The target is Protein C10 from Anaeramoeba flamelloides, and the sequence used here may be a single domain of it. The site is a mostly helical surface, where leucines and methionines lie alongside polar residues and lysines.

Target sequence: MTQIPELSEEKALEAIKEVIAQFDLTENEEKMKVAKEEAGSDLQKMLQIVMPVAIEIQKPIAKKYGFTEDQLGLTQFTMAIKKWEATNEEIKKYGNQLKAKYMPKMN

Starting binder, a helical miniprotein of 70 residues: NEEEEKELLMKKARFYVMVFDDPETADSVPGARESIKELVEALKKNMDKFSPEEQALLNEIIKILEEVLQ

Co-folded model of the target and the binder:
Amino acid sequence: MTQIPELSEEKALEAIKEVIAQFDLTENEEKMKVAKEEAGSDLQKMLQIVMPVAIEIQKPIAKKYGFTEDQLGLTQFTMAIKKWEATNEEIKKYGNQLKAKYMPKMN
Amino acid sequence: NEEEEKELLMKKARFYVMVFDDPETADSVPGARESIKELVEALKKNMDKFSPEEQALLNEIIKILEEVLQ
Repeated sequence: MTQIPELSEEKALEAIKEVIAQFDLTENEEKMKVAKEEAGSDLQKMLQIVMPVAIEIQKPIAKKYGFTEDQLGLTQFTMAIKKWEATNEEIKKYGNQLKAKYMPKMN
Repeated sequence: NEEEEKELLMKKARFYVMVFDDPETADSVPGARESIKELVEALKKNMDKFSPEEQALLNEIIKILEEVLQ
């Protein structure tokens, strides 16, 4: 019987805070800035250029919280946090901050 | 080939659920809504090719993306 790995609400909050802190490191901000400038608003380029940079930043945090660093584990990590956004306003706020790290400048 | 297609679908699903989980964000990127619709359709058509663990994840992702498409 297969179930999606879970995080407690407390761990999910800790994890997303750590993810944001990693994106806020100067070297990672620069990597994301360069990737986003190259991709612009082109969805295919965002997938090919922005996403790989963002994934590498998140892998150490996912591993720390018990998820494998492969595609399945990283997806499980994302969903383990996202499930709490509906009922935890603080997690939702950090989730919005994370989403903003990927997105080109919005008008 | 089939393995490459599965990898692409999973990568798209992870990315789209991360960034396109609401209508405003989906509207900010040209072509995103159409691509989300195409992804959901492809995931449903190919669901039996994924493992039970992958299916559980993908079904939850589809729920989120379908709400955005409404």

Every structure and binding outcome here comes from computer prediction, not from laboratory measurement. Each round makes substitutions in the binder and compares the result with the parent sequence, the best design up to that point.

## Round 1: Leu8 and Val19

What do Leu8 to Pro and Val19 to Gln, both in helix 1, do?

Result: The pair is predicted to diminish binding and is dropped. Position 8 loses a faint contact with target Leu47. Val19 rests against target Tyr102, whereas Gln19 turns to Lys99 and Met103, hydrogen bonding to the Lys99 backbone. Proline may disrupt the helix, or the lost hydrophobic contact may matter, but the two cannot be separated.

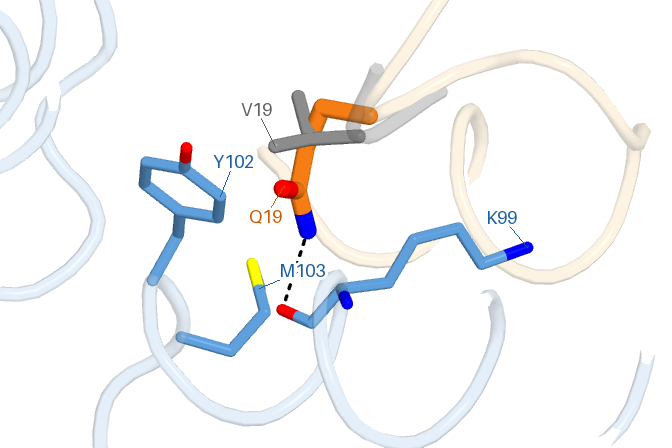
Val19 to Gln near target Lys99, Tyr102 and Met103, with the old side chain gray, the new one orange and target residues blue. Each close-up shows one of several predicted models, with close polar atoms joined by dashes; the description keeps to bonds found in a majority of the models.

## Round 2: Asp22 and Ala56

How about Asp22 to Gly in a loop, with Ala56 to Tyr in helix 4?

Result: Predicted binding holds steady, so the parent sequence stays. Glycine gives up the salt bridge to target Lys99, but binder Glu24 forms one instead, perhaps compensating. Ala56 grazes target Ile4, while the larger tyrosine finds no lasting partner.

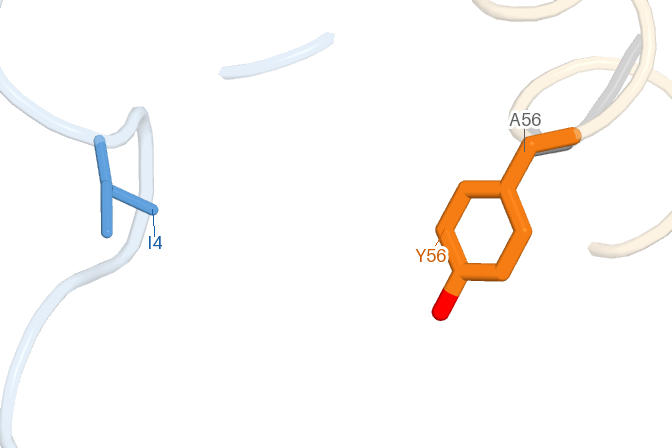
Ala56 to Tyr beside target Ile4.

## Round 3: Val19

Does Val19 to Thr make a difference?

Result: The variant is neither a better nor a poorer predicted binder, and is set aside. Threonine, similar in shape but more polar, trades target Tyr102 for Met103. That contact between Val19 and Tyr102 therefore looks dispensable.

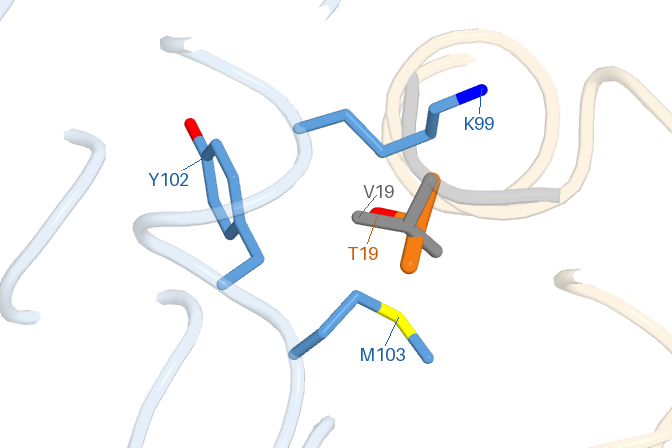
Val19 to Thr with target Lys99, Tyr102 and Met103.

## Round 4: Tyr16 and Phe20

What follows from Tyr16 to Phe in helix 1 and Phe20 to Leu in the next loop?

Result: Predicted binding is about the same, and neither is kept. Both positions lie against target Leu43 before and after, suggesting that this greasy side chain accepts different hydrophobic partners.

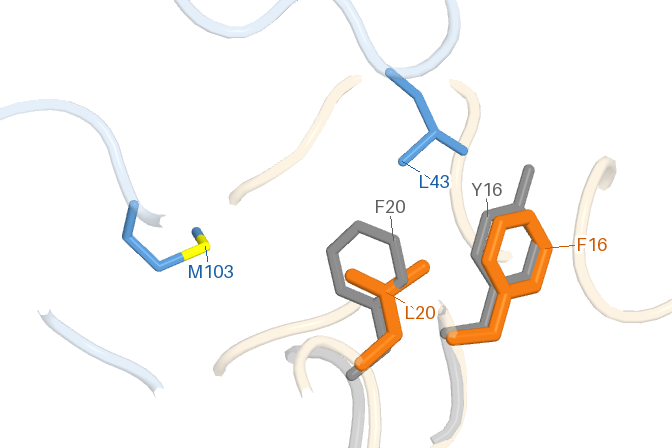
Tyr16 to Phe and Phe20 to Leu near target Leu43 and Met103.

## Round 5: Phe15

What is the effect of Phe15 to Leu in helix 1?

Result: The prediction hardly moves, and Phe15 stays. Leucine retains the ring's contacts with target Leu47, Met51 and Tyr102 but no longer reaches Met46. Binder Arg14 gains hydrogen bonds to target Gln58 and Thr78, which may offset the loss.

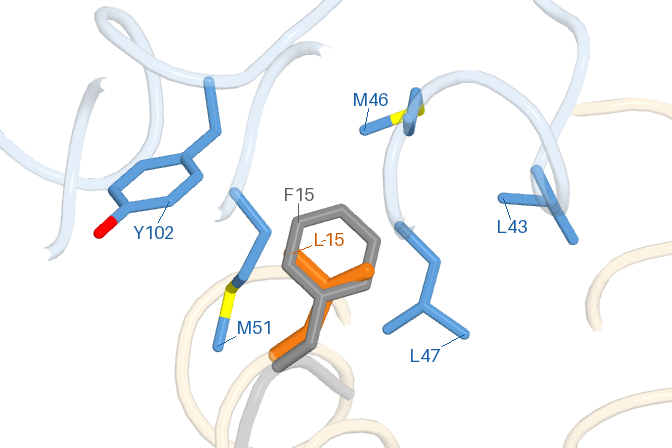
Phe15 to Leu among target Leu43, Met46, Leu47, Met51 and Tyr102.

## Round 6: Glu7 and Arg14

How do Glu7 to Pro and Arg14 to Lys fare in helix 1?

Result: They leave predicted binding level and are not retained. Position 7 loses only a glancing contact with target Gln71. Lysine, with a long carbon stem like arginine's, still lies along target Met51, Leu74 and Thr75, though it misses Ile55.

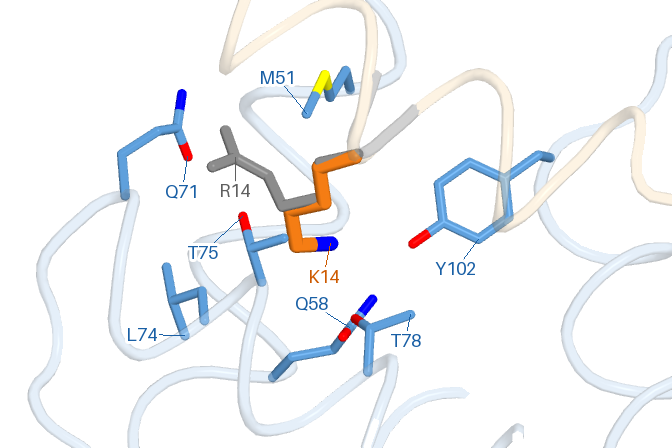
Arg14 to Lys near target Met51, Gln58, Leu74, Thr75 and Thr78.

## Round 7: Asn1 and Thr25

What comes of Asn1 to Ser at the chain's start and Thr25 to Ser in helix 2?

Result: Together they are predicted to boost binding, and both enter the parent sequence. Position 1 has no persistent target contact either way. Thr25 leans against target Lys99 and Met103, whereas Ser25 hydrogen bonds to Lys99. A small hydroxyl side chain plausibly suits that lysine, though neither substitution is tested alone.

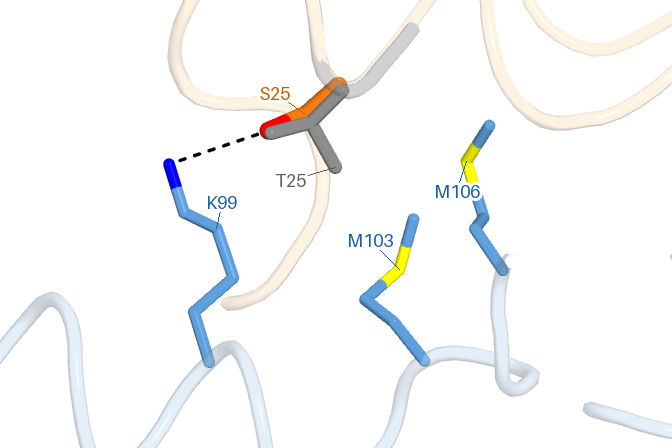
Thr25 to Ser with target Lys99, Met103 and Met106.

## Round 8: Glu5 and Glu53

Do Glu5 to Leu in helix 1 and Glu53 to Pro in helix 4 change anything?

Result: Predicted binding is essentially unchanged, and both are discarded. Position 5 remains clear of the target. Glu53 only brushes target Thr2, Leu72 and Gln76, and proline swaps these light contacts for one with Ile4.

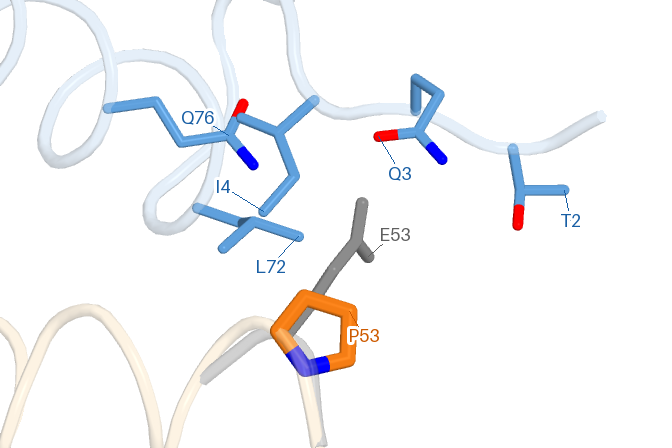
Glu53 to Pro near target Thr2, Ile4, Leu72 and Gln76.

## Round 9: Ser28 and Ala56

What about Ser28 to Phe in helix 2, with Ala56 to Ile?

Result: This design ties with the parent sequence in predicted binding and is not adopted. Phe28 settles against target Met103, Pro104 and Met106, and Ile56 against Ile4, where the smaller originals make only faint contacts. Meanwhile binder Phe20 loses target Met103 and binder Ile64 loses target Lys82, possibly cancelling any gain.

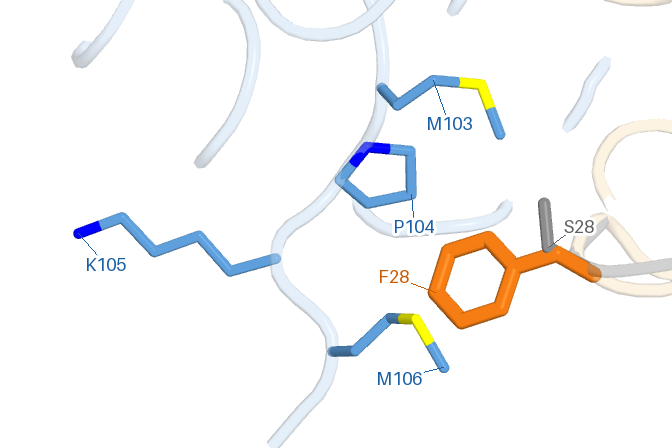
Ser28 to Phe beside target Met103, Pro104, Lys105 and Met106.

## Round 10: Glu53

What does Glu53 to Pro do alone?

Result: It has no clear effect on predicted binding, so Glu53 remains. This time proline makes no lasting target contact, suggesting that both the glutamate's light contacts and the Ile4 contact of round 8 matter little.

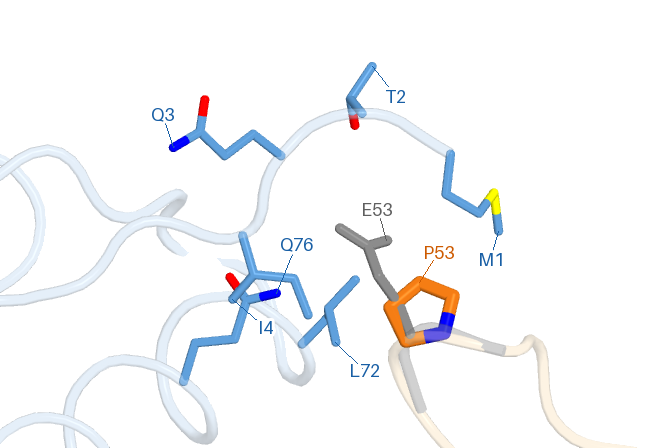
Glu53 to Pro with target Thr2, Ile4, Leu72 and Gln76.

## Round 11: Leu57

How does Leu57 to Tyr in helix 4 fare?

Result: The tyrosine variant is a poorer predicted binder and is rejected. Leucine nestles among target Ile4, Thr75, Gln76 and Met79. Tyrosine loses Thr75 while keeping the others, so its long, flat ring probably fits this spot less well than a compact, branched side chain.

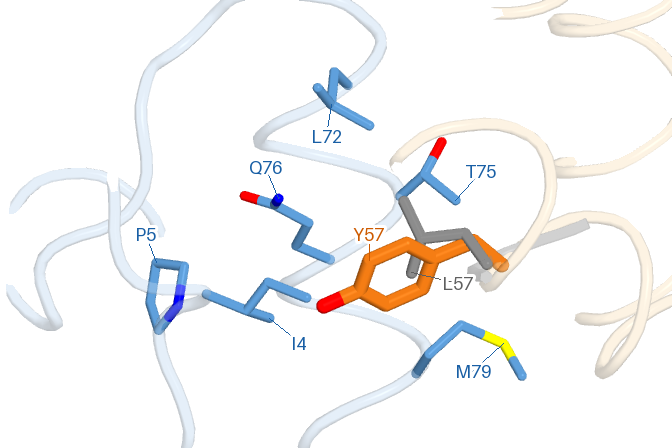
Leu57 to Tyr among target Ile4, Thr75, Gln76 and Met79.

## Round 12: Val40

Does Val40 to Ile in helix 3 matter?

Result: Predicted binding stays where it is, as does the parent sequence. Neither residue engages the target, and the binder appears to accommodate the extra carbon.

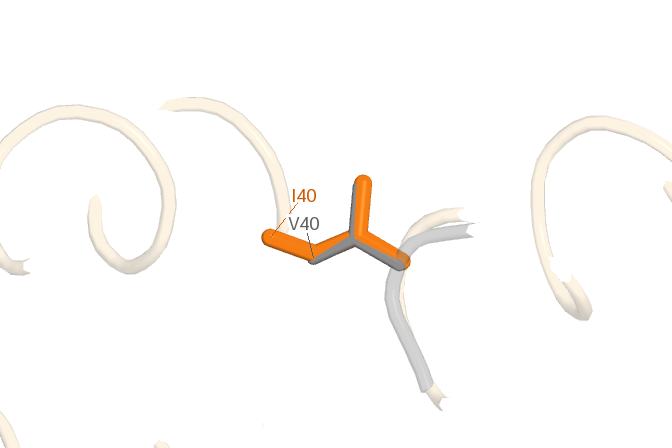
Val40 to Ile, with no target residue close enough to draw.

## Round 13: Glu5

What happens with Glu5 to Leu by itself?

Result: There is no real shift in predicted binding, and Glu5 stays. As in round 8, neither side chain has a target partner, so the added hydrophobic surface has nothing to meet.

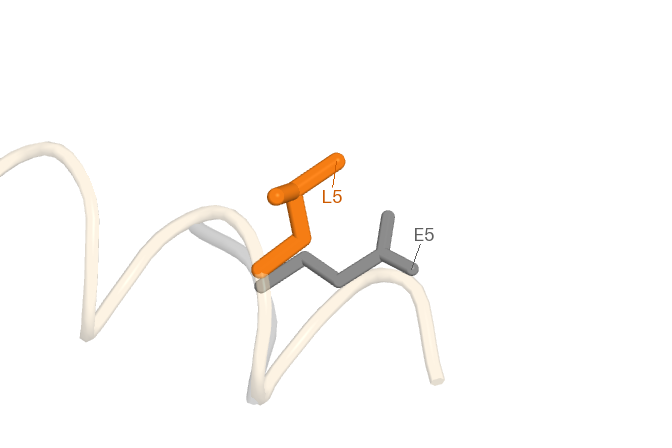
Glu5 to Leu, with no target residue within drawing range.

## Round 14: Val19

What does Val19 to Ile bring?

Result: The design is a comparable predicted binder and is passed over. Isoleucine keeps target Tyr102 and adds Met103, but binder Phe20 loses Met103. The contact seems simply to pass between neighbors.

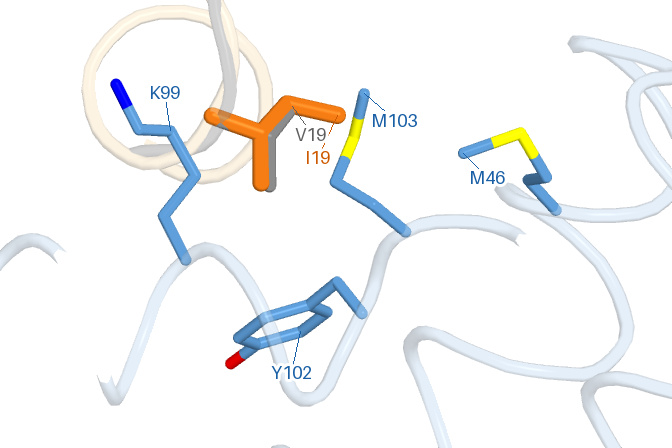
Val19 to Ile near target Met46, Lys99, Tyr102 and Met103.

## Round 15: Arg14 and Ser35

How do Arg14 to Val and Ser35 to Val, the latter in helix 3, play out?

Result: Predicted binding is much as before, and neither is carried forward. Arg14 lies along target Ile55, Leu74 and Thr75 and hydrogen bonds to Gln71, while Val14 touches just Met51 and Thr75. Position 35 skims target Leu43 either way. The contacts do not explain why losing arginine costs so little.

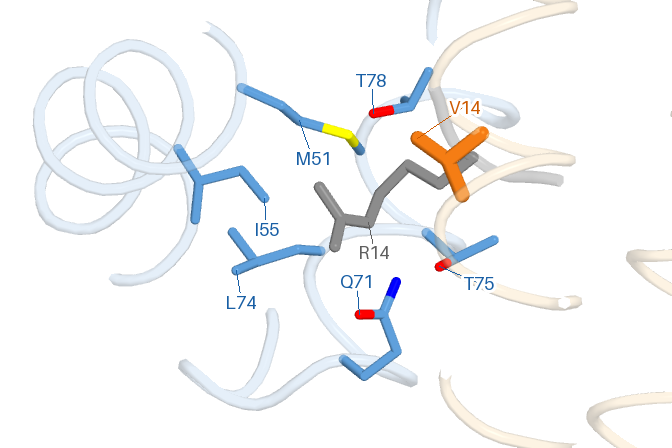
Arg14 to Val near target Met51, Ile55, Gln71, Leu74 and Thr75.

## Round 16: Pro52

What is the outcome of Pro52 to Val in helix 4?

Result: The prediction is flat, and proline stays. Valine loses only a marginal contact with target Thr2, consistent with a position on the fringe of the interface.

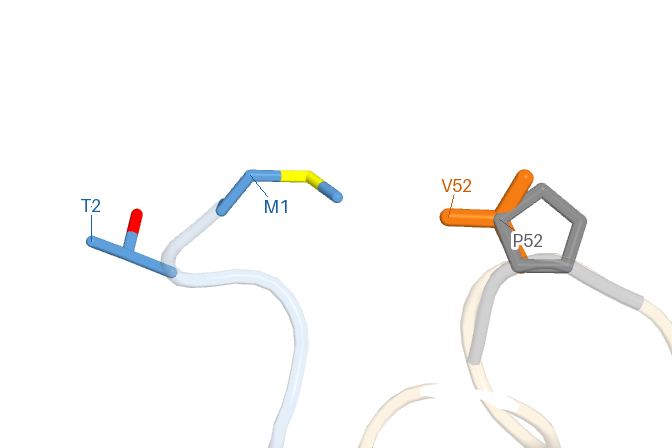
Pro52 to Val beside target Met1 and Thr2.

## Round 17: Val17 and Met18

What do Val17 to Ala and Met18 to Ile do in helix 1?

Result: They yield a better predicted binder, which becomes the parent sequence. Alanine gives up valine's side-chain contacts with target Met79 and Lys82 but preserves the backbone hydrogen bond to Lys82. Ile18 meets the same target residues as methionine: Thr78, Leu98 and Tyr102. Alanine's preference for helices or isoleucine's more rigid shape could help, but the credit belongs to the pair.

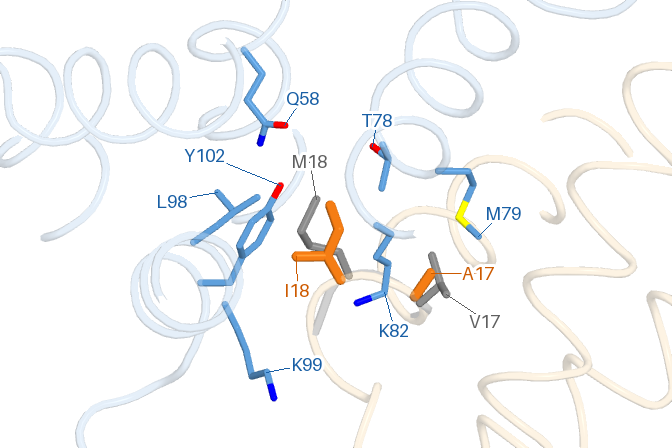
Val17 to Ala and Met18 to Ile with target Thr78, Met79, Lys82, Leu98 and Tyr102.

## Round 18: Leu8

How about Leu8 to Glu in helix 1?

Result: This substitution is predicted to boost binding and is kept. Neither side chain holds a target contact, and binder Met10 loses a backbone hydrogen bond to target Gln71, so the contacts do not explain the gain. Glutamate may suit an exposed helical position better than leucine, without the backbone strain expected of the proline in round 1.

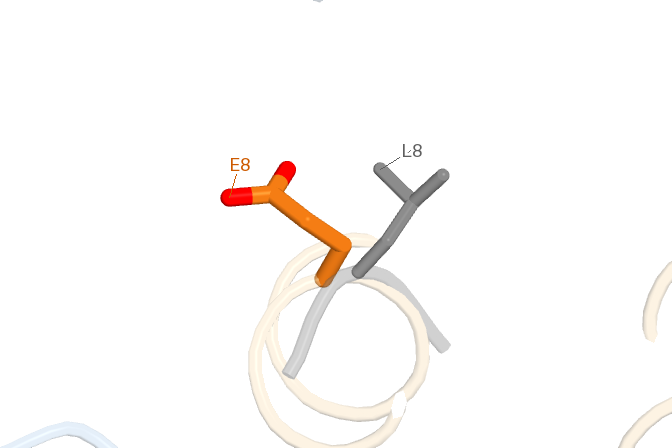
Leu8 to Glu, with no target residue near enough to show.

## Round 19: Ala17

What does Ala17 to Ile do?

Result: Predicted binding neither rises nor falls appreciably, so Ala17 remains. Isoleucine adds contacts with target Thr78, Met79 and Lys82 and keeps the backbone hydrogen bond to Lys82. Valine, alanine and isoleucine all make that bond, and side-chain bulk here seems to matter little.

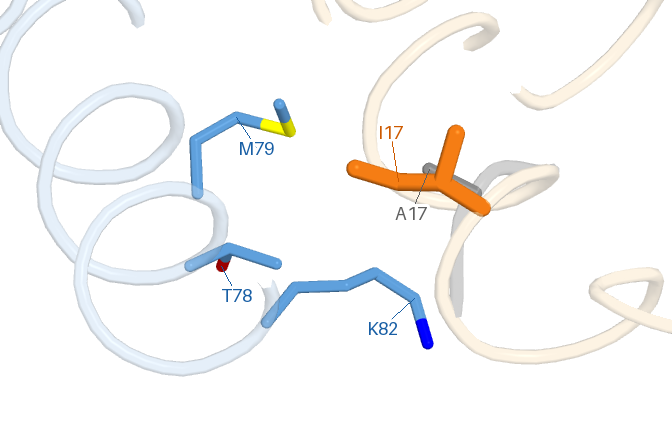
Ala17 to Ile against target Thr78, Met79 and Lys82.

## The final design

The best design overall is the one from round 18, carrying Asn1 to Ser, Leu8 to Glu, Val17 to Ala, Met18 to Ile and Thr25 to Ser. It is a far better predicted binder than the start, and its interface is modelled with confidence.

Final sequence: SEEEEKEELMKKARFYAIVFDDPESADSVPGARESIKELVEALKKNMDKFSPEEQALLNEIIKILEEVLQ

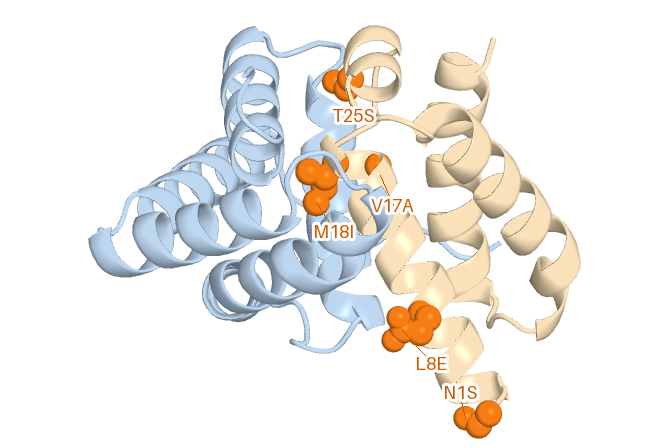
The final complex, with the target pale blue, the binder pale orange and side chains that differ from the start as orange spheres.

## What this target wants

The predictions favor a hydrophobic face along helix 1 and the following loop. Binder Phe15 meets target Met46, Leu47, Met51 and Tyr102, Ile18 meets Thr78, Leu98 and Tyr102, and Tyr16 and Phe20 cover Leu43. Positions 15, 16 and 20 accept other hydrophobic residues, and position 19 takes valine, isoleucine or threonine. Binder Arg14 hydrogen bonds to target Gln58, Thr78 and the Leu74 backbone, yet appears replaceable.

Around the target's lysines, the favored design offers acids and hydrogen bond partners. Binder Asp21 forms salt bridges with target Lys82, Lys92 and Lys99, Asp22 and Ser25 also engage Lys99, and the backbone at position 17 binds Lys82. On helix 4, the predictions prefer leucine to tyrosine at position 57, against target Ile4, Thr75, Gln76 and Met79. Away from the interface, they prefer glutamate to leucine at position 8.

The choices to avoid are tyrosine at 57 and the combination of proline at 8 with glutamine at 19. Extra hydrophobic bulk at the margins, as at positions 28 and 56, brings no predicted benefit.